A tryptophan in a loop of the target, an EthD domain-containing protein, was the most distinctive residue of the site. It lay beside a helical surface rich in aspartates and arginines. The starting binder, a helical minibinder of 81 residues, met this surface mainly with its second helix.

Target sequence: MPAAIFVVRATVPDPAQRDAFDRWYRDVHLPDAIKSFGARKAWRVWSLTDPAVHQAMYQFDDTAAMERAVDGEEMKRLIADFNRDWPEVTRTRESFALAQIVGE

Starting binder sequence: SLSLDERLARLFEKYGVSEEKRREILRAAYRNEALFFSEARRIREAAGFEDTPETRRALRRAARRYARRLRAILVRLLSEP

Structure prediction before any mutation:
Amino acid sequence: MPAAIFVVRATVPDPAQRDAFDRWYRDVHLPDAIKSFGARKAWRVWSLTDPAVHQAMYQFDDTAAMERAVDGEEMKRLIADFNRDWPEVTRTRESFALAQIVGE
Amino acid sequence: SLSLDERLARLFEKYGVSEEKRREILRAAYRNEALFFSEARRIREAAGFEDTPETRRALRRAARRYARRLRAILVRLLSEP
Repeated sequence: MPAAIFVVRATVPDPAQRDAFDRWYRDVHLPDAIKSFGARKAWRVWSLTDPAVHQAMYQFDDTAAMERAVDGEEMKRLIADFNRDWPEVTRTRESFALAQIVGE
Repeated sequence: SLSLDERLARLFEKYGVSEEKRREILRAAYRNEALFFSEARRIREAAGFEDTPETRRALRRAARRYARRLRAILVRLLSEP
């Protein structure tokens, strides 16, 4: 089965909250999420065209591993933690099958 | 001057704070900081970015709330067994 990538896109509409959100994602959320999902890799980006937009990506060995994480109890906890701490931030989620990597 | 996360990192090392407790403190502290900066921005925008006695007083009140909440976070979480 192909590797899978789970993507969470967040919109942080209040520019005054973005620095704290960034440090929270760095120190608290991404480390918690990669461990809780059992993901192989995680990385995150800020959009260069819309400063409100942040995206976190989690790579799994296959789609079954990703589905177990996303449908599991840890996902529910991570959502609850996010909603408690950042009620102003909206999110969308999308899952991808990894088709190709070229280069490093 | 040191940033919040630099001051917290020094505190964590000084008192040997567990990784789990560090995450709890950071979660609460960063949310508290976001609330403060959001409130401060709103206060300044409402005043048209003019430096008035009313604006300065409102900013001082916001800063005191931030400081009280941060202290409460640290006292509670560092005092737990």

All structures and binding changes described here were predicted by computation, and none was observed experimentally. A script chose the changes, making each mutant from the best design so far, called the parent sequence.

The first mutant combined E33→K and R41→K. Binder E33 had formed a salt bridge with target R23, and binder R41 had rested on target P15 and A16. The mutant was predicted to stick far worse than the parent sequence. It had no reliable placement on the target. Reversing the charge opposite an arginine was a plausible cause, though the two changes were not separated.

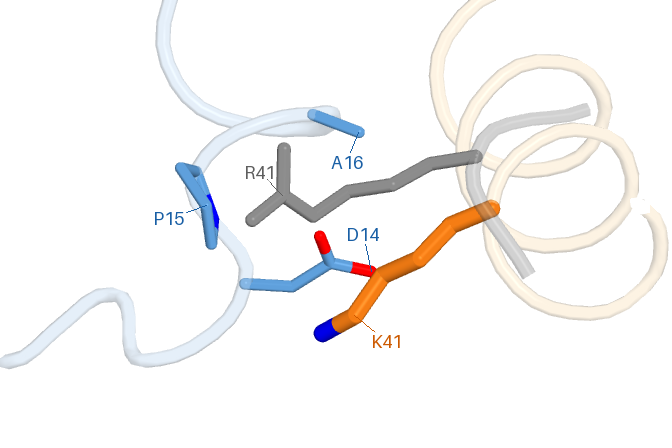
R41→K overlaid on the parent's pose near target D14, P15 and A16, with the old side chain gray, the new one orange and target residues blue. Here and below, any dashes link polar atoms that lie close in one sampled model; the text goes by what most predictions agree on, which may be fewer bonds.

Next came R31→I with T55→V. Binder R31 had lain against target D85 and P87, hydrogen bonding to the D85 backbone and pairing with E88; binder T55, in the third helix, had no stable contact. Predicted binding improved, and both changes entered the parent sequence. I31 packed against target D85, while V55 stayed off the interface. Binder D5 gained a salt bridge to target R23, and binder R27 lost one to target D81. A compact hydrophobic side chain may have suited position 31, but neither change could be credited alone.

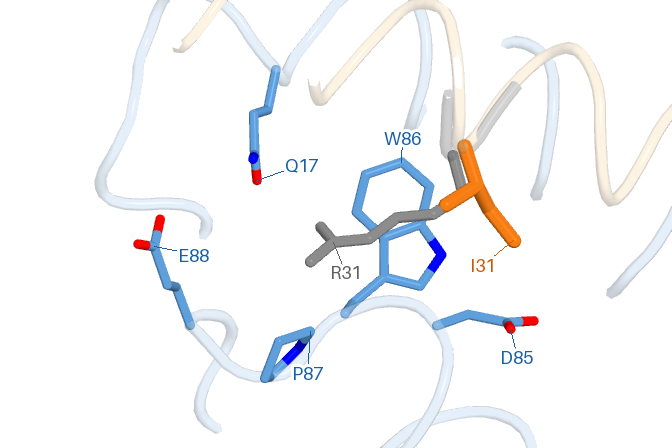
R31→I beside target D85, W86, P87 and E88.

F36→Y altered a second-helix residue that had no lasting contact with the target. With this substitution the binder was computed to bind more strongly, and Y36 was carried forward. The tyrosine made no lasting contact either, so the contacts did not explain the gain.

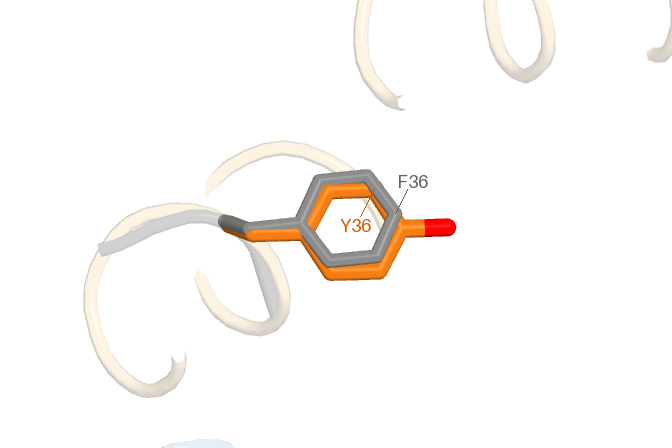
F36→Y, with no target residue near enough to draw.

R27→Q replaced a binder arginine that touched target V28 and formed a salt bridge with D85, close to the target's like-charged R77 and R84. Predicted affinity was lower than the parent's. Glutamine packed against target W24 and V28 and hydrogen bonded to D85. The charge pair was probably worth more than relief from the nearby arginines.

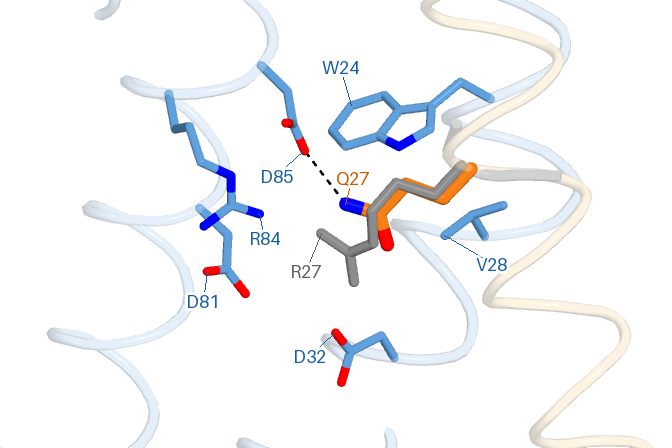
R27→Q among target W24, V28, R84 and D85.

E33→K was then paired with S38→T. Binder E33 had bridged to target R23 while lying near D19, and binder S38 had hydrogen bonded to target D14 and Q17. The mutant was expected to grip far more loosely than the parent sequence. T38 kept both hydrogen bonds, while K33 paired with target D19 but faced the positive R23. That repulsion seemed the likelier cost, although the added methyl of threonine could not be excluded.

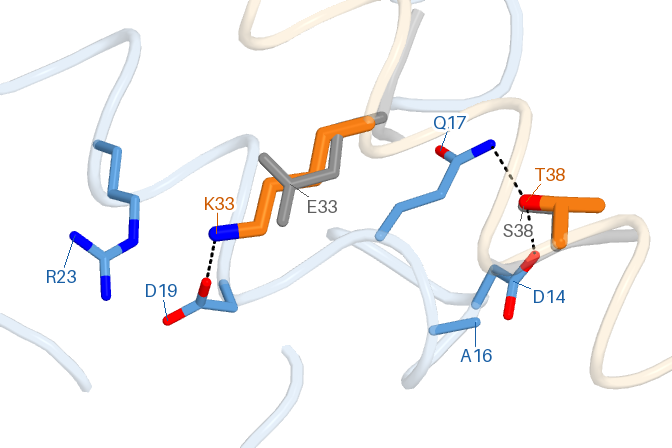
S38→T and E33→K with target D14, Q17, D19 and R23.

E33→Y and F37→G changed the binder's partners for target R23 and A16, respectively. The binder bearing them was predicted to adhere far worse than the parent. No dependable pose emerged. Losing both a salt bridge and a packing ring could account for this, as could glycine's tendency to destabilize helices.

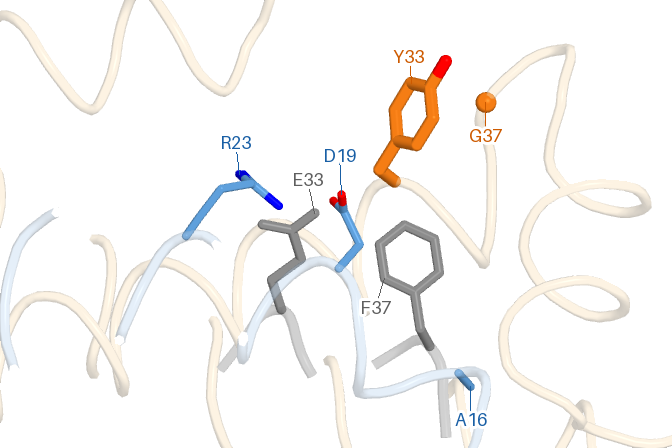
E33→Y and F37→G laid onto the parent's pose, with target A16, D19 and R23.

Another mutant carried Y30→D and E33→D. Binder Y30 had lain across target R23, W24 and D27, hydrogen bonding to the last, while binder E33 paired with the same arginine. Modelled binding weakened greatly, and the binder could not be placed with confidence. Aspartate at 30 would remove the ring and bring negative charge near target D27; at 33 it might fall short of the arginine.

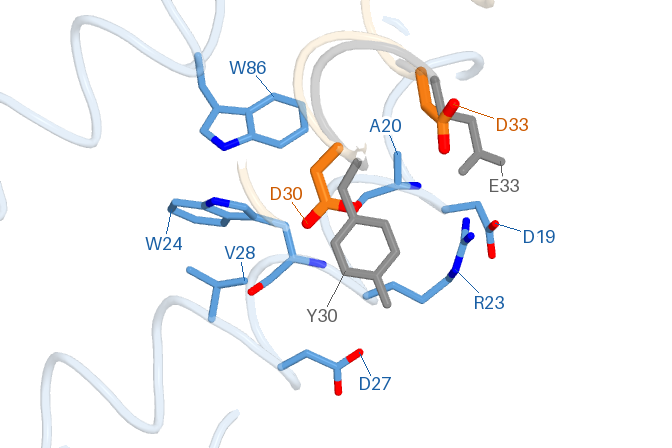
Y30→D and E33→D overlaid on the parent's pose, with target R23, W24 and D27.

L4→F came with A34→R. Binder L4 had only grazed target R23, whereas binder A34 sat against target Q17 and W86. With these substitutions the binder was predicted to bind much less strongly. F4 found no stable contact. R34 touched target Q17, W86 and P87 and bonded to the D85 backbone. Despite some gains elsewhere, binder S38 lost its bond to target D14 and binder R41 left target P15, suggesting that the bulky arginine had shifted the helix.

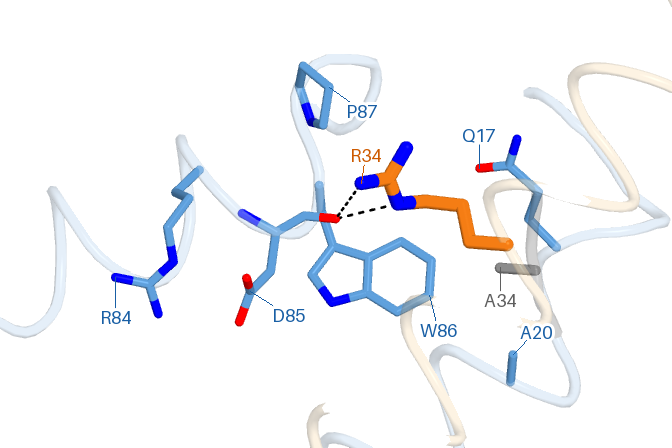
A34→R beside target Q17, D85, W86 and P87.

R27→H and S38→Y replaced the binder arginine paired with target D85 and the serine bonded to target D14 and Q17. Computed affinity was far below the parent's, with no trustworthy pose. A mostly neutral histidine would probably forfeit the salt bridge, and tyrosine may have been too large for the serine's place.

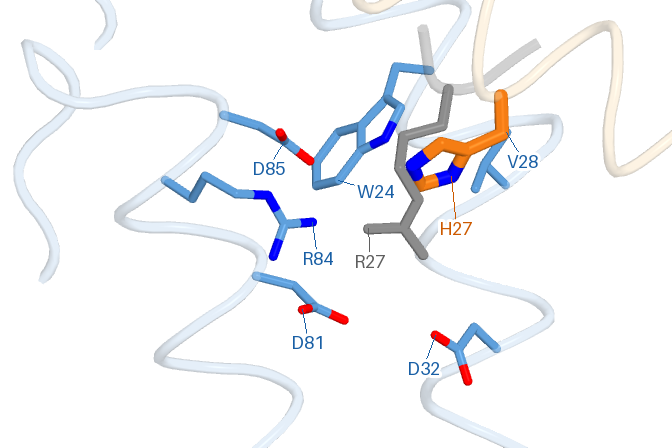
R27→H near target W24, V28 and D85.

L26→K was tried with F37→V. Binder L26 had brushed target D27 and V28, and binder F37 had covered target A16. The mutant was expected to hold far more loosely than the parent sequence. K26 formed a salt bridge with target D27, and V37 still reached A16, but packing was lost between binder R41 and target A16 and between binder R27 and target D85. Valine, smaller and less suited to a helix, may have been the liability.

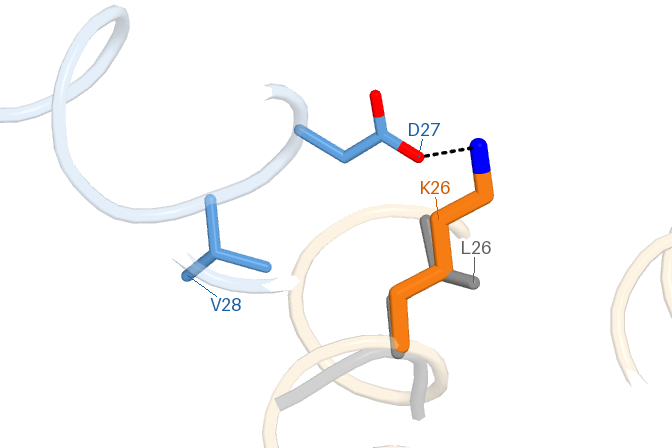
L26→K beside target D27 and V28.

S38→I, made alone, changed the binder's hydrogen-bonding partner for target D14 and Q17. This binder was predicted to stick far worse than the parent, and its position on the target was unresolved. Isoleucine has no hydroxyl and adds branched bulk, so this polar spot probably needed a small hydrogen-bonding side chain.

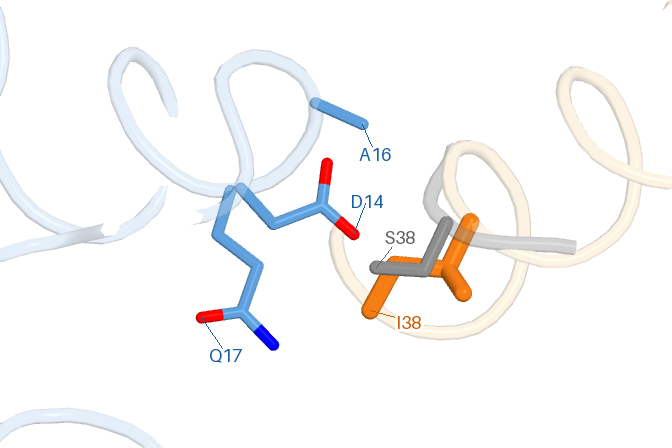
S38→I with target D14, A16 and Q17.

L26→K returned, now with F49→G. Binder L26 had only light contact with target D27 and V28, and binder F49, in a loop, had none that persisted. Predicted binding improved, and this mutant became the parent sequence. K26 again packed and paired with target D27, while binder R27 lost its packing on target D85 but kept the salt bridge. The new charge pair plausibly helped, which cast further suspicion on F37→V earlier, though the loop glycine may also have contributed.

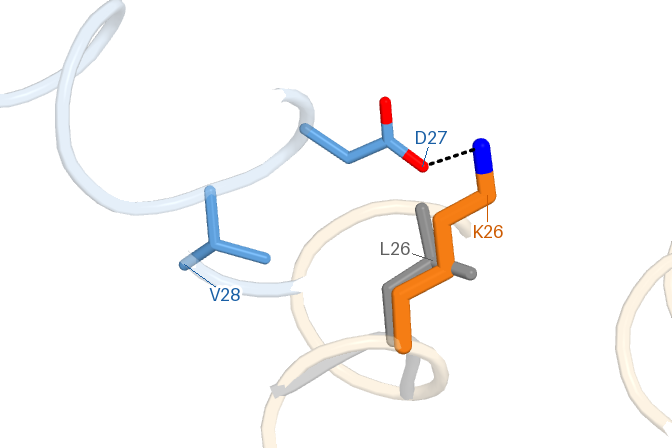
L26→K facing target D27 and V28.

R27→V and F37→Y followed. Binder R27 had touched target V28 and paired with D85; binder F37 had rested on target A16. Bearing both, the binder was computed to bind much more weakly. The new side chains still reached V28 and A16, but the salt bridge was gone, as was the packing of binder Y30 on target D27 and of binder I31 on target W86. The lost charge pair was a likely contributor, as with R27→Q.

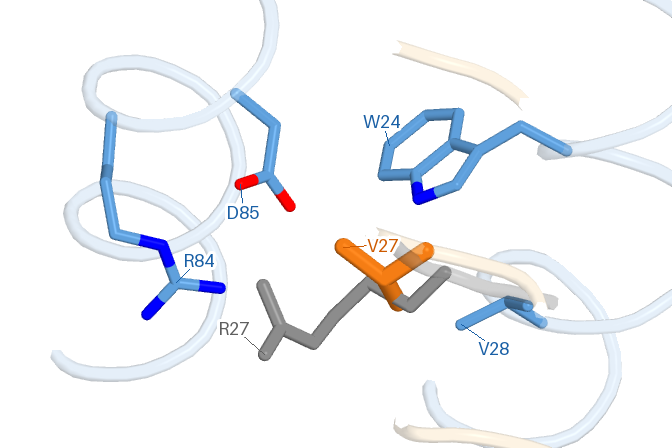
R27→V among target W24, V28, R84 and D85.

The next mutant joined R23→Y to E33→V. The binder's own R23 had skimmed target D27 and V28, while its E33 paired with target R23. Predicted affinity fell far below the parent's, and no reliable complex was obtained. Removal of the glutamate was again a suspect, though not an isolated one.

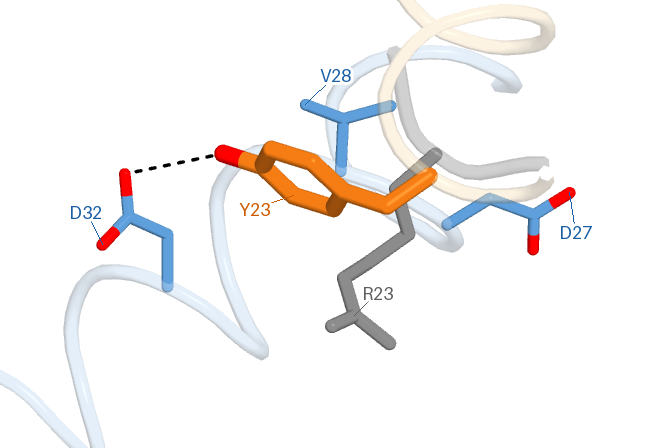
Binder R23→Y near target D27, V28 and D32.

A34→I changed only the binder alanine lying against target Q17 and W86. Once it was made, the expected grip was far looser than the parent's. The pose was uncertain. Together with the mutant containing A34→R, this suggested that there was room for little more than a methyl group here.

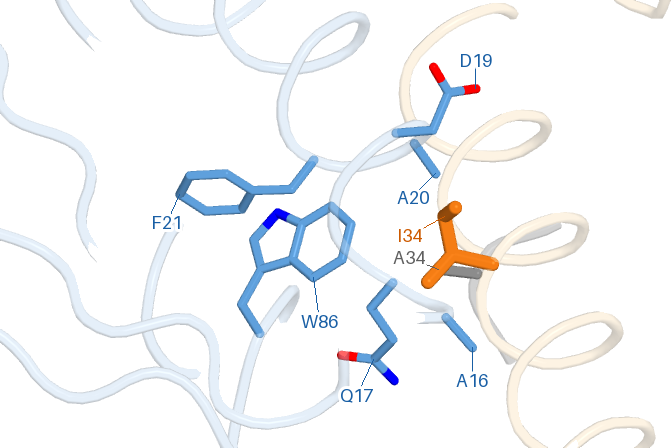
A34→I laid onto the parent's pose, with target Q17, A20 and W86.

R27→W and A34→W replaced the binder residues contacting target V28 and D85, and target Q17 and W86, respectively. The mutant was predicted to adhere far worse than the parent sequence and had no convincing placement. It probably combined a lost salt bridge with severe crowding.

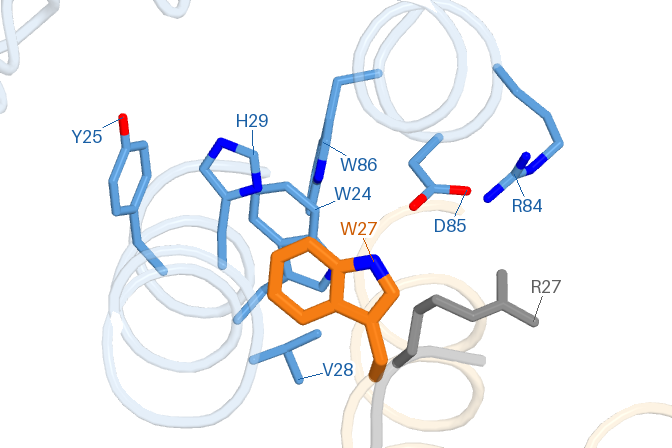
R27→W overlaid on the parent's pose, with target W24, V28, D85 and W86.

D5→Q was combined with I31→N. Binder D5 had formed salt bridges with target R23 and R26, and binder I31 had packed against target D85 and W86. Modelled binding weakened sharply. Q5 still touched target R23 and hydrogen bonded to R26; N31 touched target D85 and bonded to its backbone but no longer reached W86. Neutral hydrogen bonds apparently did not make up for the lost charge pairs and hydrophobic contact.

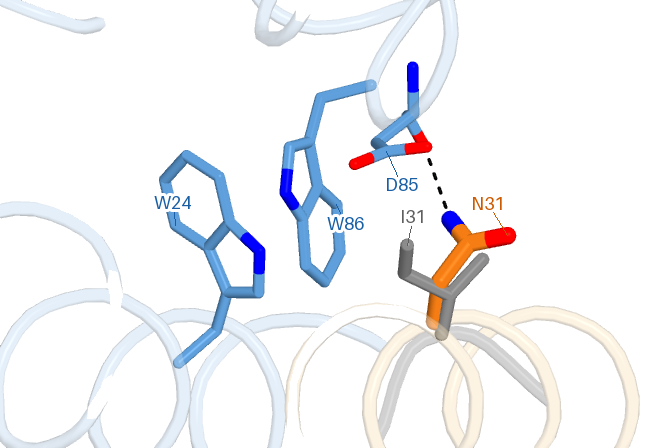
I31→N beside target W24, D85 and W86.

K26→Y came with R41→Y. Binder K26 had paired with target D27, and binder R41 by now paired with target D14 while lying on P15 and A16. With the two tyrosines, the binder was predicted to bind much less strongly. Y26 packed against target D27 and Y41 against target A16, but both salt bridges were gone. Rings seemed poor substitutes for positive charges opposite these aspartates.

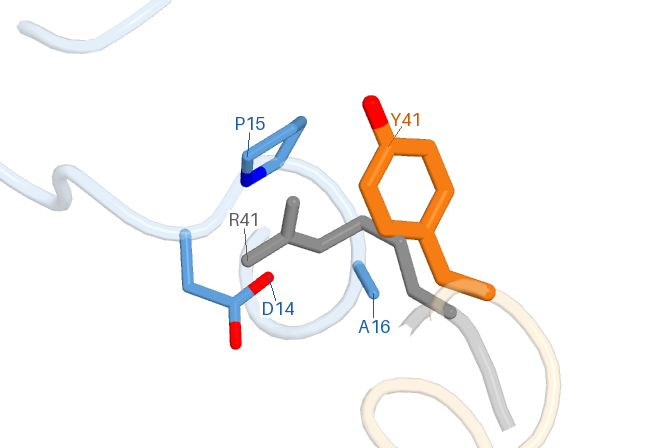
R41→Y with target D14, P15 and A16.

D5→Y and R41→I changed the binder aspartate paired with target R23 and R26 and the arginine paired with target D14. Computed affinity was far lower than the parent's, and no secure pose was found. Losing charge pairs at two separate parts of the interface was a reasonable explanation.

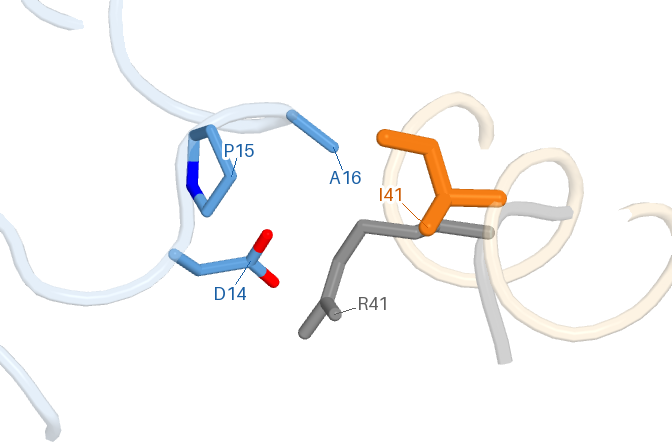
R41→I laid onto the parent's pose, with target D14, P15 and A16.

The best design overall carried L26→K, R31→I, F36→Y, F49→G and T55→V. It was predicted to bind far better than the starting binder, through a confidently modelled interface.

Final binder sequence: SLSLDERLARLFEKYGVSEEKRREIKRAAYINEALYFSEARRIREAAGGEDTPEVRRALRRAARRYARRLRAILVRLLSEP

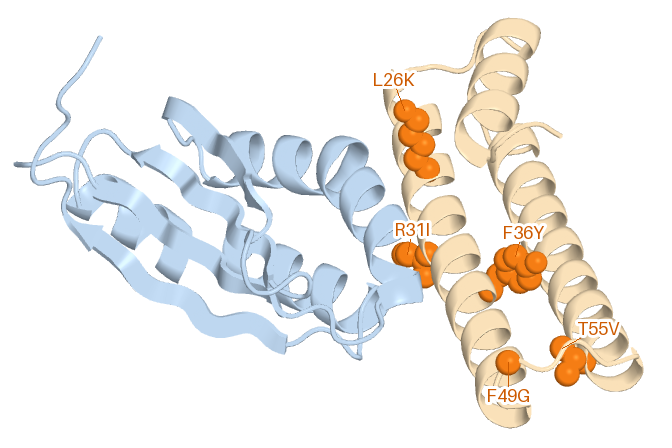
The whole final complex, with the target pale blue, the binder pale orange and side chains that differ from the start as orange spheres.

Taken together, the predictions favored a helix with close packing at its center and complementary charges around it. The center held an aromatic Y30 across target R23, W24 and D27, a hydrophobic I31 against target D85 and W86, a very small A34 against target Q17 and W86, and the F37 ring over target A16. A small, polar S38 bonded to target D14. Around these, the binder's acidic D5 and E33 met target R23, with D5 also reaching target R26, and its basic K26, R27 and R41 met target D27, D85 and D14, respectively.

Single changes supported arginine at binder position 27, alanine at 34, serine at 38 and, for no evident interface reason, tyrosine at 36; the other preferences rested on paired changes and modelled contacts. The predictions disfavored bulk at 34 or 38, as well as mutants that removed the rings at 30 or 37 or that neutralized or reversed the final design's salt-bridging charges.